# Antibody variants against an archaeal HypC/HybG/HupF chaperone

The target is an archaeal hydrogenase formation chaperone of the HypC/HybG/HupF family, and the binder is an antibody Fv.

Target sequence: MCLAIPGKIIEIKGSTAVIDYGFEKREANASLIDDLKVGDFVIVNAGFVMDKVPEEQALKSLEAWKNAGKNG

Starting design: VH: QVQLVQSGAEVKKPGASVKVSCKGSGYLSDEDTIHWVRQAPGQRLEWIGEIFLIFGVAKYNQKFKGRVTLTVDISASTAYMELSSLRSEDTAVYYCARLPPGKLNAGKPPIWGQGTLVTVSS VL: DVVMTQSPLSLPVTPGEPASISCRSSQSLYSEYWGNSLNWYLQKPGQSPQLLIYGGSNRASGVPDRFSGSGSGTDFTLKISRVEAEDVGVYYCMQDLYFPFTFGQGTKVEIK

A model of the two together, with the target as the first chain:
């Protein structure tokens, strides 16, 4: 039920990625997923990038989060 | 205090393998990353790879891909580097190290092992 | 691979004099979130490397304030305002932005 919000990788340094959620940026360990690139959308759990999310799906999820904040 | 204590010097023939251990004495958590770096006589330092102690996930310098394997035994607080198909050019001091994380982390100072000389000669 | 180039490679100094070591990278080490991913190490004779400067300009814990780092992007400088006998050894710049992490050739600092 508690799904992680997808975020966009905006920088990578070694095995560390910076994930932009719009409202904040967080670091995550990127070593579990090969071929991560700046611009990829990802799900982070427990400080690790766990999966990629297709861009279209991620943008829809982020928009839903923003709209929930307006209504809530 | 955390210290990294490495196994002793090794002499090997070309074609053999060597496995160097790196034991943490003191606190070394599964969130730490251990790096391996070598230095041939009179040469610059060369990064071999890193291993995250959690999951035992490693990343390698492609120069060594296929010849180096990094592993960890969490219960023994020990990381290992194995280098196979040794050549004379692999003669070097091999270091393990905990390098600073990518962001501010006041609780985890950088630490280097004492180094392990590996000599490869026929 | 990012090529790190130091100059000079040998630097004889008189105690009390300043020293300056240049490091250039083949790619920019600057990023908006991280700043400059450039570190300086000193390897004293017979010892493991020790961190002096991280992030281009930040002194590591316990490092005397006579050591300073500056520069950005591709050009970096380590300065020692007044060299002491304990500062002899080989100084390396190192980038930790792109895999593989790479080091400069080293600058050997000795008392003349």
């Amino acid at each position: 039920m508690c799904l992680a919000i997808p975020g966009k990788i905006i920088e990578i340094k070694g095995s560390t990625a910076v994930i932009d959620y719009g409202f904040e940026k967080r670091e995550a360990n990127a070593s579990l997923i090969d071929d991560l690139k700046v611009g990829d959308f990802v799900i982070v759990n427990a400080g690790f990038v766990m999966d990629k999310v297709p861009e279209e799906q991620a943008l829809k999820s982020l928009e839903a989060w923003k709209n929930a904040g307006k209504n809530g | 205090q955390v210290q990294l204590v490495q196994s002793g010097a090794e002499v090997k023939k070309p074609g053999a393998s060597v496995k160097v251990s790196c034991k943490g004495s003191g606190y070394l958590s599964d969130e730490d990353t251990i790096h391996w770096v070598r230095q041939a006589p009179g040469q610059r330092l060369e990064w071999i790879g890193e291993i995250f102690l959690i999951f035992g996930v490693a990343k390698y310098n492609q120069k060594f891909k296929g010849r180096v394997t990094l592993t960890v035994d969490i219960s023994a607080s020990t990381a290992y580097m194995e280098l196979s198909s040794l050549r004379s050019e692999d003669t070097a001091v091999y270091y393990c190290a905990r390098l600073p994380p990518g962001k501010l982390n006041a609780g985890k100072p950088p630490i280097w092992g004492q180094g392990t000389l590996v000599t490869v000669s026929s | 691979d990012v090529v790190m180039t130091q100059s000079p490679l040998s630097l004889p100094v008189t105690p009390g004099e300043p020293a300056s070591i240049s490091c250039r990278s083949s790619q920019s080490l600057y990023s908006e979130y991280w700043g400059n991913s450039l570190n300086w190490y000193l390897q004293k004779p017979g010892q493991s490397p020790q961190l002096l400067i991280y992030g281009g300009s930040n002194r590591a814990s316990g490092v005397p304030d006579r050591f300073s780092g500056s520069g950005s992007g591709t050009d970096f400088t380590l300065k020692i305002s007044r060299v002491e006998a304990e500062d002899v050894g080989v100084y390396y710049c190192m980038q930790d932005l792109y895999f593989p992490f790479t080091f400069g050739q080293g600058t050997k600092v000795e008392i003349k």

Residues are numbered sequentially along each chain. All structures and changes in binding are computed, not measured.

The site spans strands and loops. On one side, target E11, K13, V18 and E27 and the turn at G14 mainly face light-chain CDR-L1 and CDR-L3. On the other, target S15, N29, S31, L32, D34 and F48 meet heavy-chain CDR-H2. Each round mutates the running best, initially the starting design, and is judged against it.

## Round 1: light-chain W34F

Light-chain W34F gives a better predicted binder than the running best. The tryptophan in CDR-L1 rests against target K13, T16, V18 and E27, and phenylalanine keeps all of these except E27. Since it adds no partner, the smaller ring may simply fit this surface more easily. The mutation is carried forward.

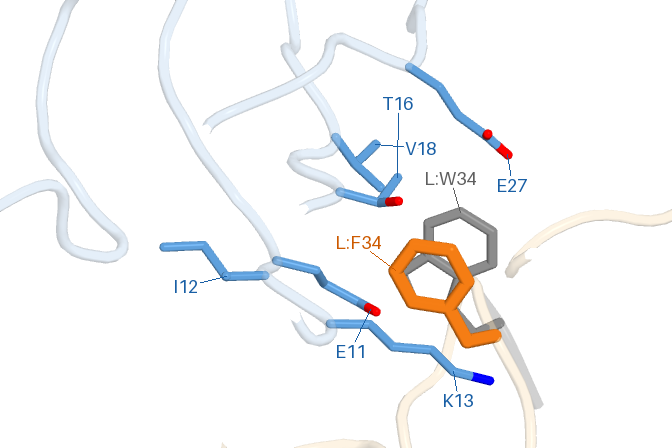
Light-chain W34F, with the old side chain in gray, the new one in orange, and target residues including K13, T16, V18 and E27 in blue. Here and below, any dashes link polar atoms that lie close in one sampled model; the text goes by what most predictions agree on, which may be fewer bonds.

## Round 2: heavy-chain G102S

The heavy-chain G102S variant is expected to leave the antibody just as able to bind. This CDR-H3 glycine only grazes target K13, and serine has similarly faint contact with K13 and E27. A small polar group seems to be tolerated without finding a useful partner. Glycine stays.

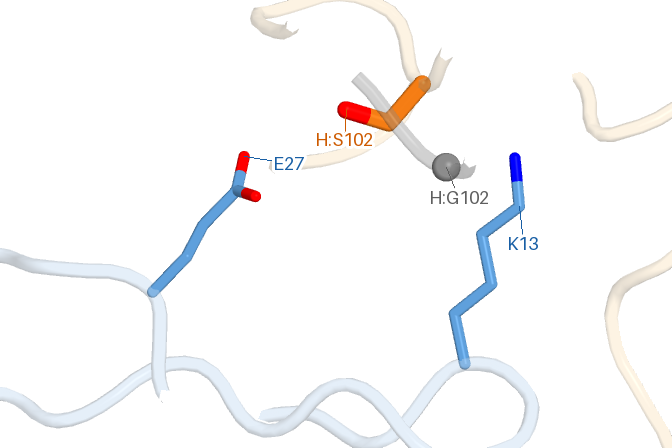
Heavy-chain G102S beside target K13 and E27.

## Round 3: light-chain Y33E

Light-chain Y33E is modelled as affinity-lowering. The tyrosine lies against target E11, V18 and E27, hydrogen-bonding to E27 and, through its backbone, to E11. Glutamate keeps the E11 and V18 contacts, reaches target I10 and forms a salt bridge with K25, while light-chain F34 picks up target I12.

Contact with target E27 is lost, however. The new ion pair apparently cannot make up for that, and a carboxylate near two acidic residues may carry its own cost. Tyrosine is retained.

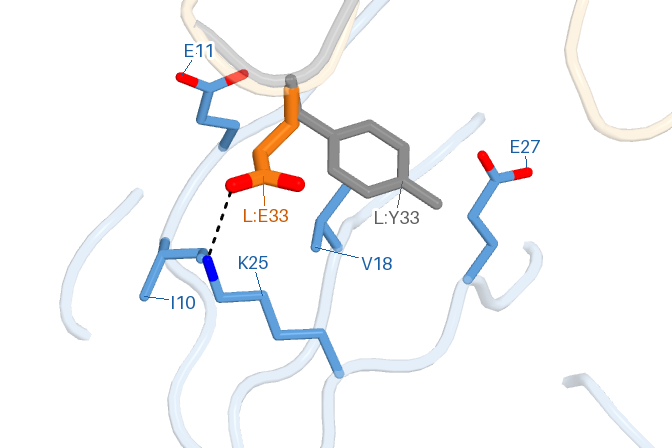
Light-chain Y33E among target I10, E11, V18, K25 and E27.

## Round 4: light-chain Y33M

With light-chain Y33M, the prediction is a poorer binder than the running best. Methionine preserves the backbone bond to target E11 and touches E11, V18 and K25, and light-chain F34 again gains target I12. Yet this neutral side chain also misses target E27, so charge alone is unlikely to explain the previous round. Both results suggest that the tyrosine ring and its bond to E27 matter. The mutation is set aside.

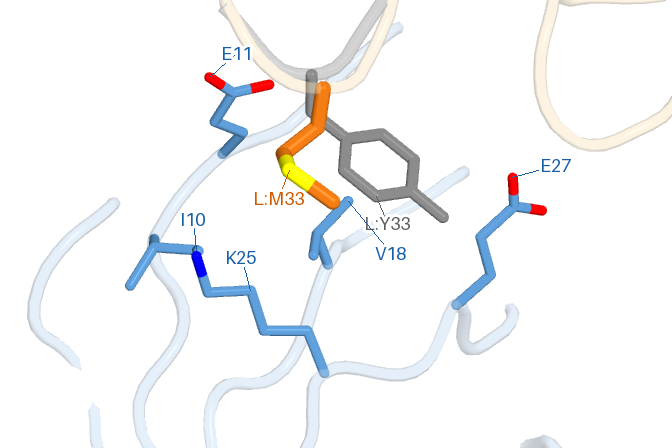
Light-chain Y33M with target E11, V18, K25 and E27.

## Round 5: heavy-chain F55I

The heavy-chain F55I variant is predicted to bind about as well as the running best. In the current model, the phenylalanine leans on target F48. Isoleucine reaches both F48 and L32, but heavy-chain V57 loses its own contact with L32. Nonpolar contact seems to be redistributed with no net benefit, and phenylalanine stays.

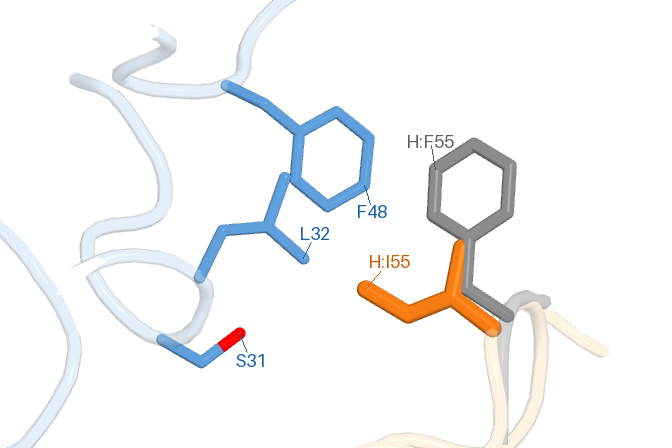
Heavy-chain F55I near target S31, L32 and F48.

## Round 6: light-chain F34A + light-chain F99S

Light-chain F34A + F99S is computed to lower affinity sharply. In the running best, light-chain F34 covers target K13, T16 and V18, and light-chain F99 covers G14 and S15. The variant cannot be placed reliably on the target, so its contacts are unknown. Removing both rings plausibly strips away much of the buried surface, but neither mutation can be blamed individually. Both are dropped.

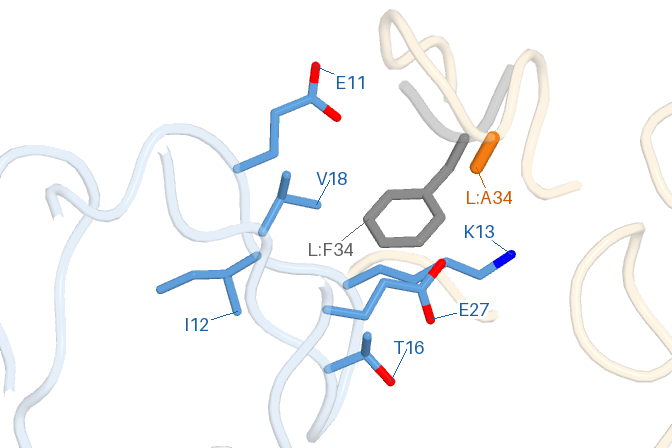
Light-chain F34A, with the variant laid onto the earlier design's pose, near target K13, T16 and V18.

## Round 7: heavy-chain K59Y + light-chain Y33N

Heavy-chain K59Y + light-chain Y33N yields a far poorer predicted binder than the running best. The lysine lies against target S31, bonds to its backbone and pairs with D34, while the original light-chain tyrosine engages target E11, V18 and E27. No trustworthy bound arrangement emerges for the variant. The loss is consistent with the other replacements of light-chain Y33, though each mutation's share is unresolved. Neither is kept.

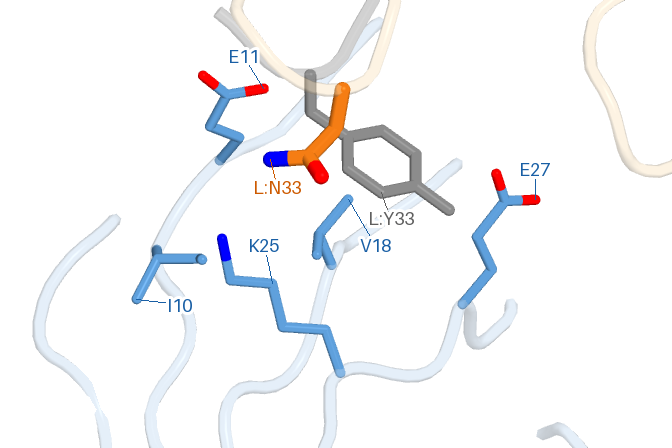
Light-chain Y33N with target E11, V18, K25 and E27.

## Round 8: heavy-chain G102K

The heavy-chain G102K variant is expected to leave the antibody less able to bind. Where glycine skims target K13, lysine brushes K13, G14, S15 and T16 without engaging any firmly. These contacts do not explain the loss. Since serine is tolerated, the cause may be lysine's length or its positive charge near target K13. Glycine remains.

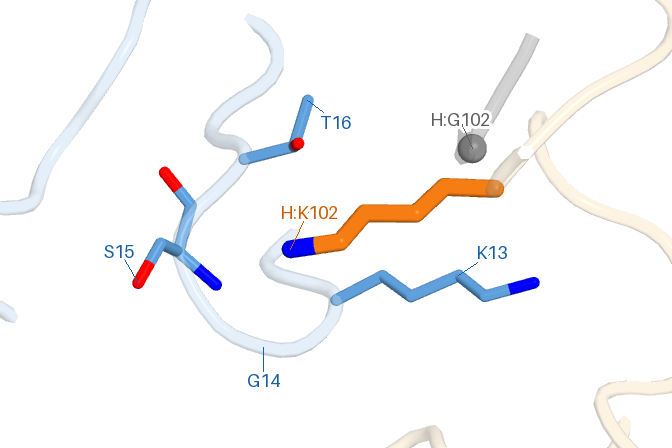
Heavy-chain G102K alongside target K13, G14, S15 and T16.

## Round 9: heavy-chain V57S

Heavy-chain V57S is modelled as affinity-preserving. Valine sits against target S31 and L32, whereas serine gives up L32 and adds a hydrogen bond to S31. Heavy-chain K59 also shifts its hydrogen bond from the backbone of target S31 to that of I33. The polar gain may offset the nonpolar loss, and the running best is unchanged.

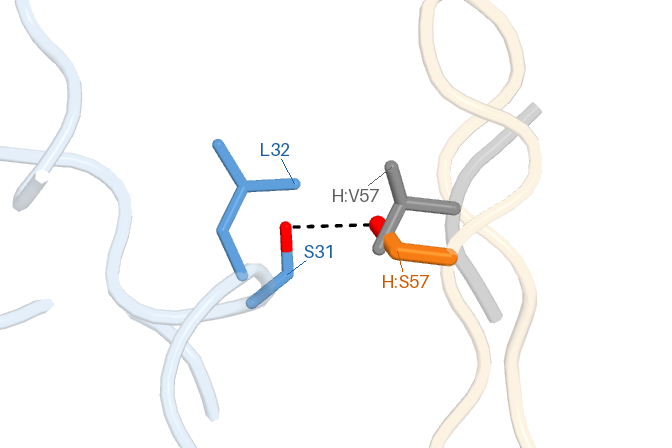
Heavy-chain V57S next to target S31 and L32.

## Round 10: heavy-chain F52L

Heavy-chain F52L makes a better predicted binder than the running best. The phenylalanine in CDR-H2 contacts target S15, N29 and S31, all polar. Leucine keeps N29, leaves the serines and reaches target F48. The branched side chain probably benefits from joining heavy-chain I54 and F55 around this hydrophobic ring. The mutation is carried forward with light-chain W34F.

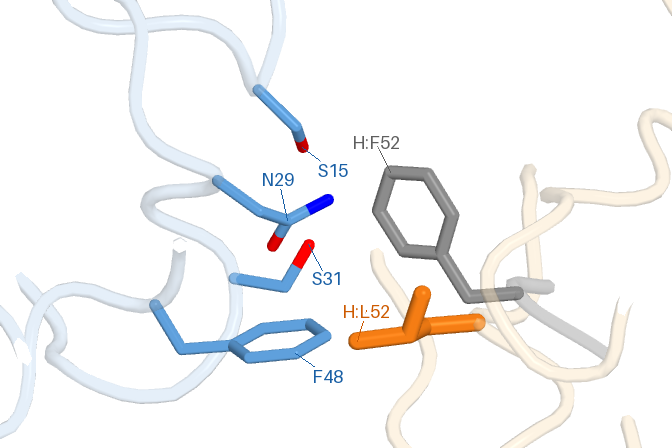
Heavy-chain F52L among target S15, N29, S31 and F48.

## Round 11: heavy-chain K59T

The heavy-chain K59T variant is predicted to leave binding much as it is. Threonine gives up the contacts with target S31 and the salt bridge to D34, making only marginal contact with S15. Elsewhere, heavy-chain L104 settles against target E27 and forms a backbone hydrogen bond to it. Either this compensates, or the salt bridge contributes little, as is common for ion pairs exposed to water. Lysine stays.

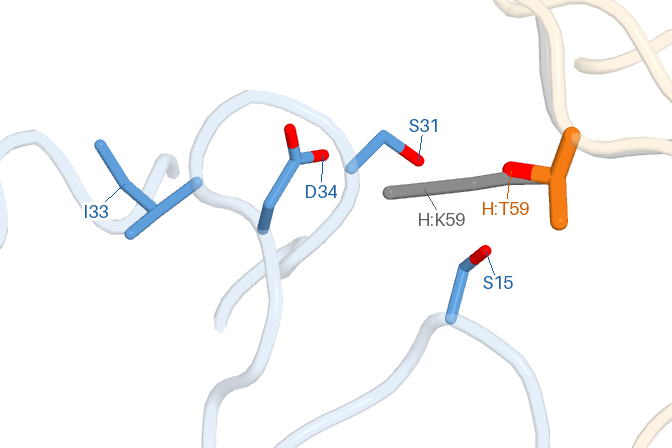
Heavy-chain K59T with target S15, S31, I33 and D34.

## Round 12: light-chain L97Y

Light-chain L97Y is computed to preserve affinity. Both residues at this CDR-L3 position rest on target K13 and share a main-chain hydrogen bond with G14. Tyrosine adds a bond to target E11, and heavy-chain L104 gains contact with E27, but light-chain E32 and Y33 lose their backbone bonds to E11. The changes appear to cancel, so leucine remains in the running best.

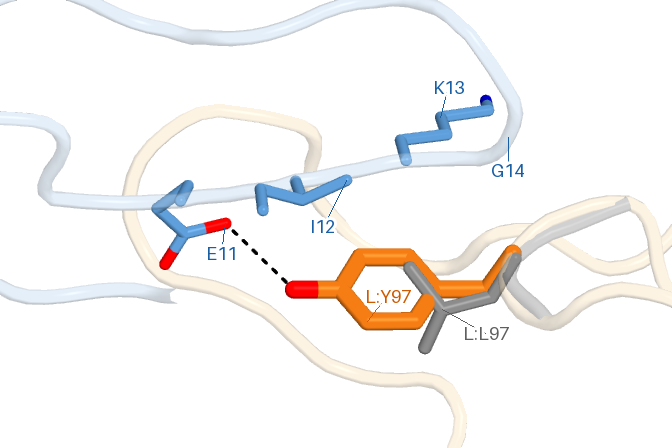
Light-chain L97Y beside target E11, I12, K13 and G14.

## Round 13: light-chain S31T + light-chain L97Y

With light-chain S31T + L97Y, the prediction is a better binder than the running best. Threonine keeps serine's hydrogen bond to target E11 and, with an extra methyl group, also presses against that residue. Tyrosine retains the contacts with target K13 and G14, bonds to E11 and reaches I12.

Nearby packing shifts: light-chain Y33 trades target E11 for K25 while keeping its backbone bond to E11, light-chain F34 leaves T16, and light-chain S37 no longer lies against K13. Because L97Y alone is neutral, threonine appears to make the difference, though whether it needs the tyrosine is untested. Both mutations are carried forward.

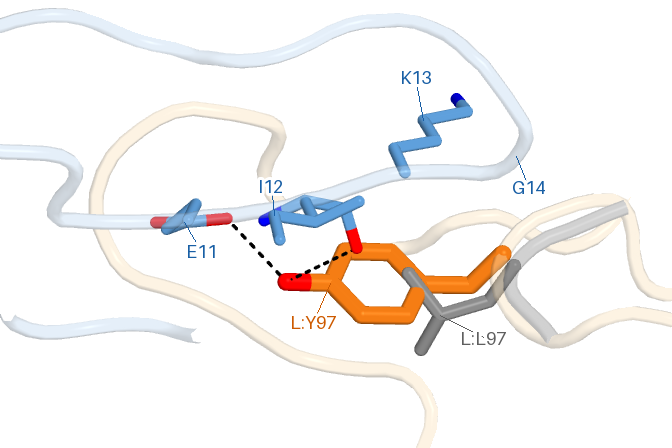
Light-chain L97Y in the double variant, with target E11, I12, K13 and G14.

## Round 14: light-chain F34N

The light-chain F34N variant is expected to be just as able to bind as the running best. Phenylalanine now contacts target E11, K13 and V18. Asparagine keeps K13, loses V18 and bonds to E11 through both backbone and side chain, while light-chain Y97 loses its bond to E11. Polar contacts can apparently stand in for the ring here. Phenylalanine is retained.

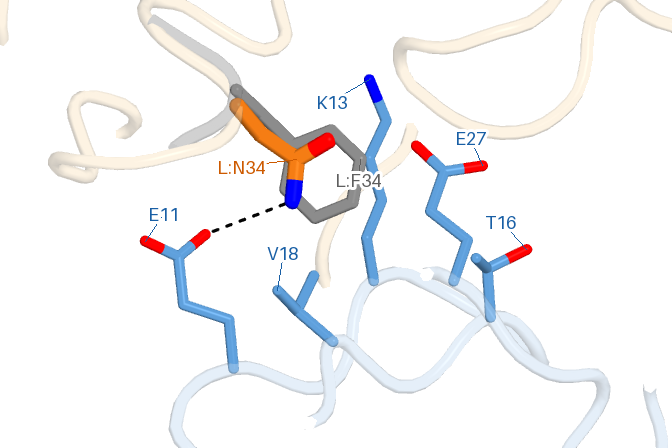
Light-chain F34N near target E11, K13 and V18.

## Round 15: light-chain F34Y

Light-chain F34Y is modelled as affinity-preserving. Tyrosine keeps target K13 and V18 and exchanges E11 for E27, to which it hydrogen-bonds. Light-chain Y33 loses its own bond to E27, so the interaction seems merely to pass between neighbors. The running best stands.

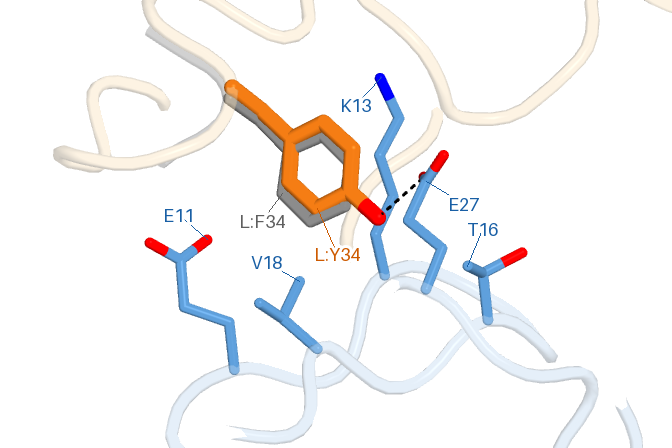
Light-chain F34Y with target E11, K13, V18 and E27.

## The final design

The best design overall combines heavy-chain F52L with light-chain S31T + W34F + L97Y. It is predicted to bind far better than the start, and its interface is modelled with confidence.

Final sequence: VH: QVQLVQSGAEVKKPGASVKVSCKGSGYLSDEDTIHWVRQAPGQRLEWIGEILLIFGVAKYNQKFKGRVTLTVDISASTAYMELSSLRSEDTAVYYCARLPPGKLNAGKPPIWGQGTLVTVSS VL: DVVMTQSPLSLPVTPGEPASISCRSSQSLYTEYFGNSLNWYLQKPGQSPQLLIYGGSNRASGVPDRFSGSGSGTDFTLKISRVEAEDVGVYYCMQDYYFPFTFGQGTKVEIK

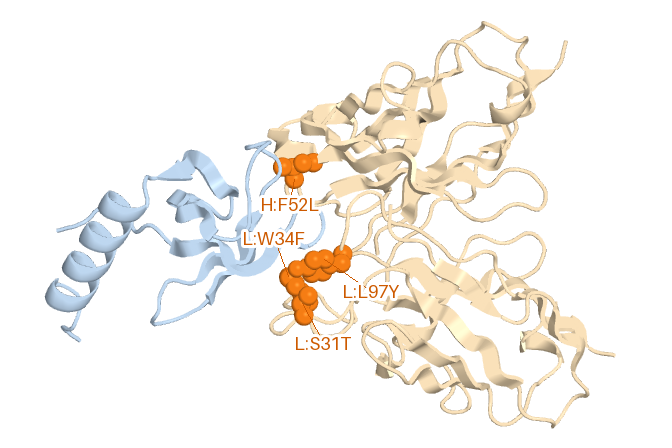
The final complex, with the target in pale blue, the binder in pale orange and side chains that differ from the start as orange spheres.

## What this target wants from a binder

The predictions favor a light chain that combines hydrogen bonds with close packing from target E11 to G14. Light-chain T31 and Y97 together engage E11, light-chain S37 and D96 meet K13, and light-chain F99 and F101 cover the turn, though these last four are not tested singly. Light-chain position 33 prefers tyrosine, which reaches target E27. Light-chain position 34 does better with phenylalanine than tryptophan, and also accepts asparagine or tyrosine.

On the heavy chain, the models favor nonpolar side chains around target F48, with leucine at position 52 and phenylalanine or isoleucine at 55. Heavy-chain positions 57 and 59 tolerate small polar residues, and 102 suits glycine or serine.

The changes to avoid, on these predictions, are replacing light-chain Y33, placing lysine at heavy-chain position 102, and removing the rings at light-chain positions 34 and 99 together. A new hydrogen bond or salt bridge is expected to offer little when it comes at the expense of an existing interaction.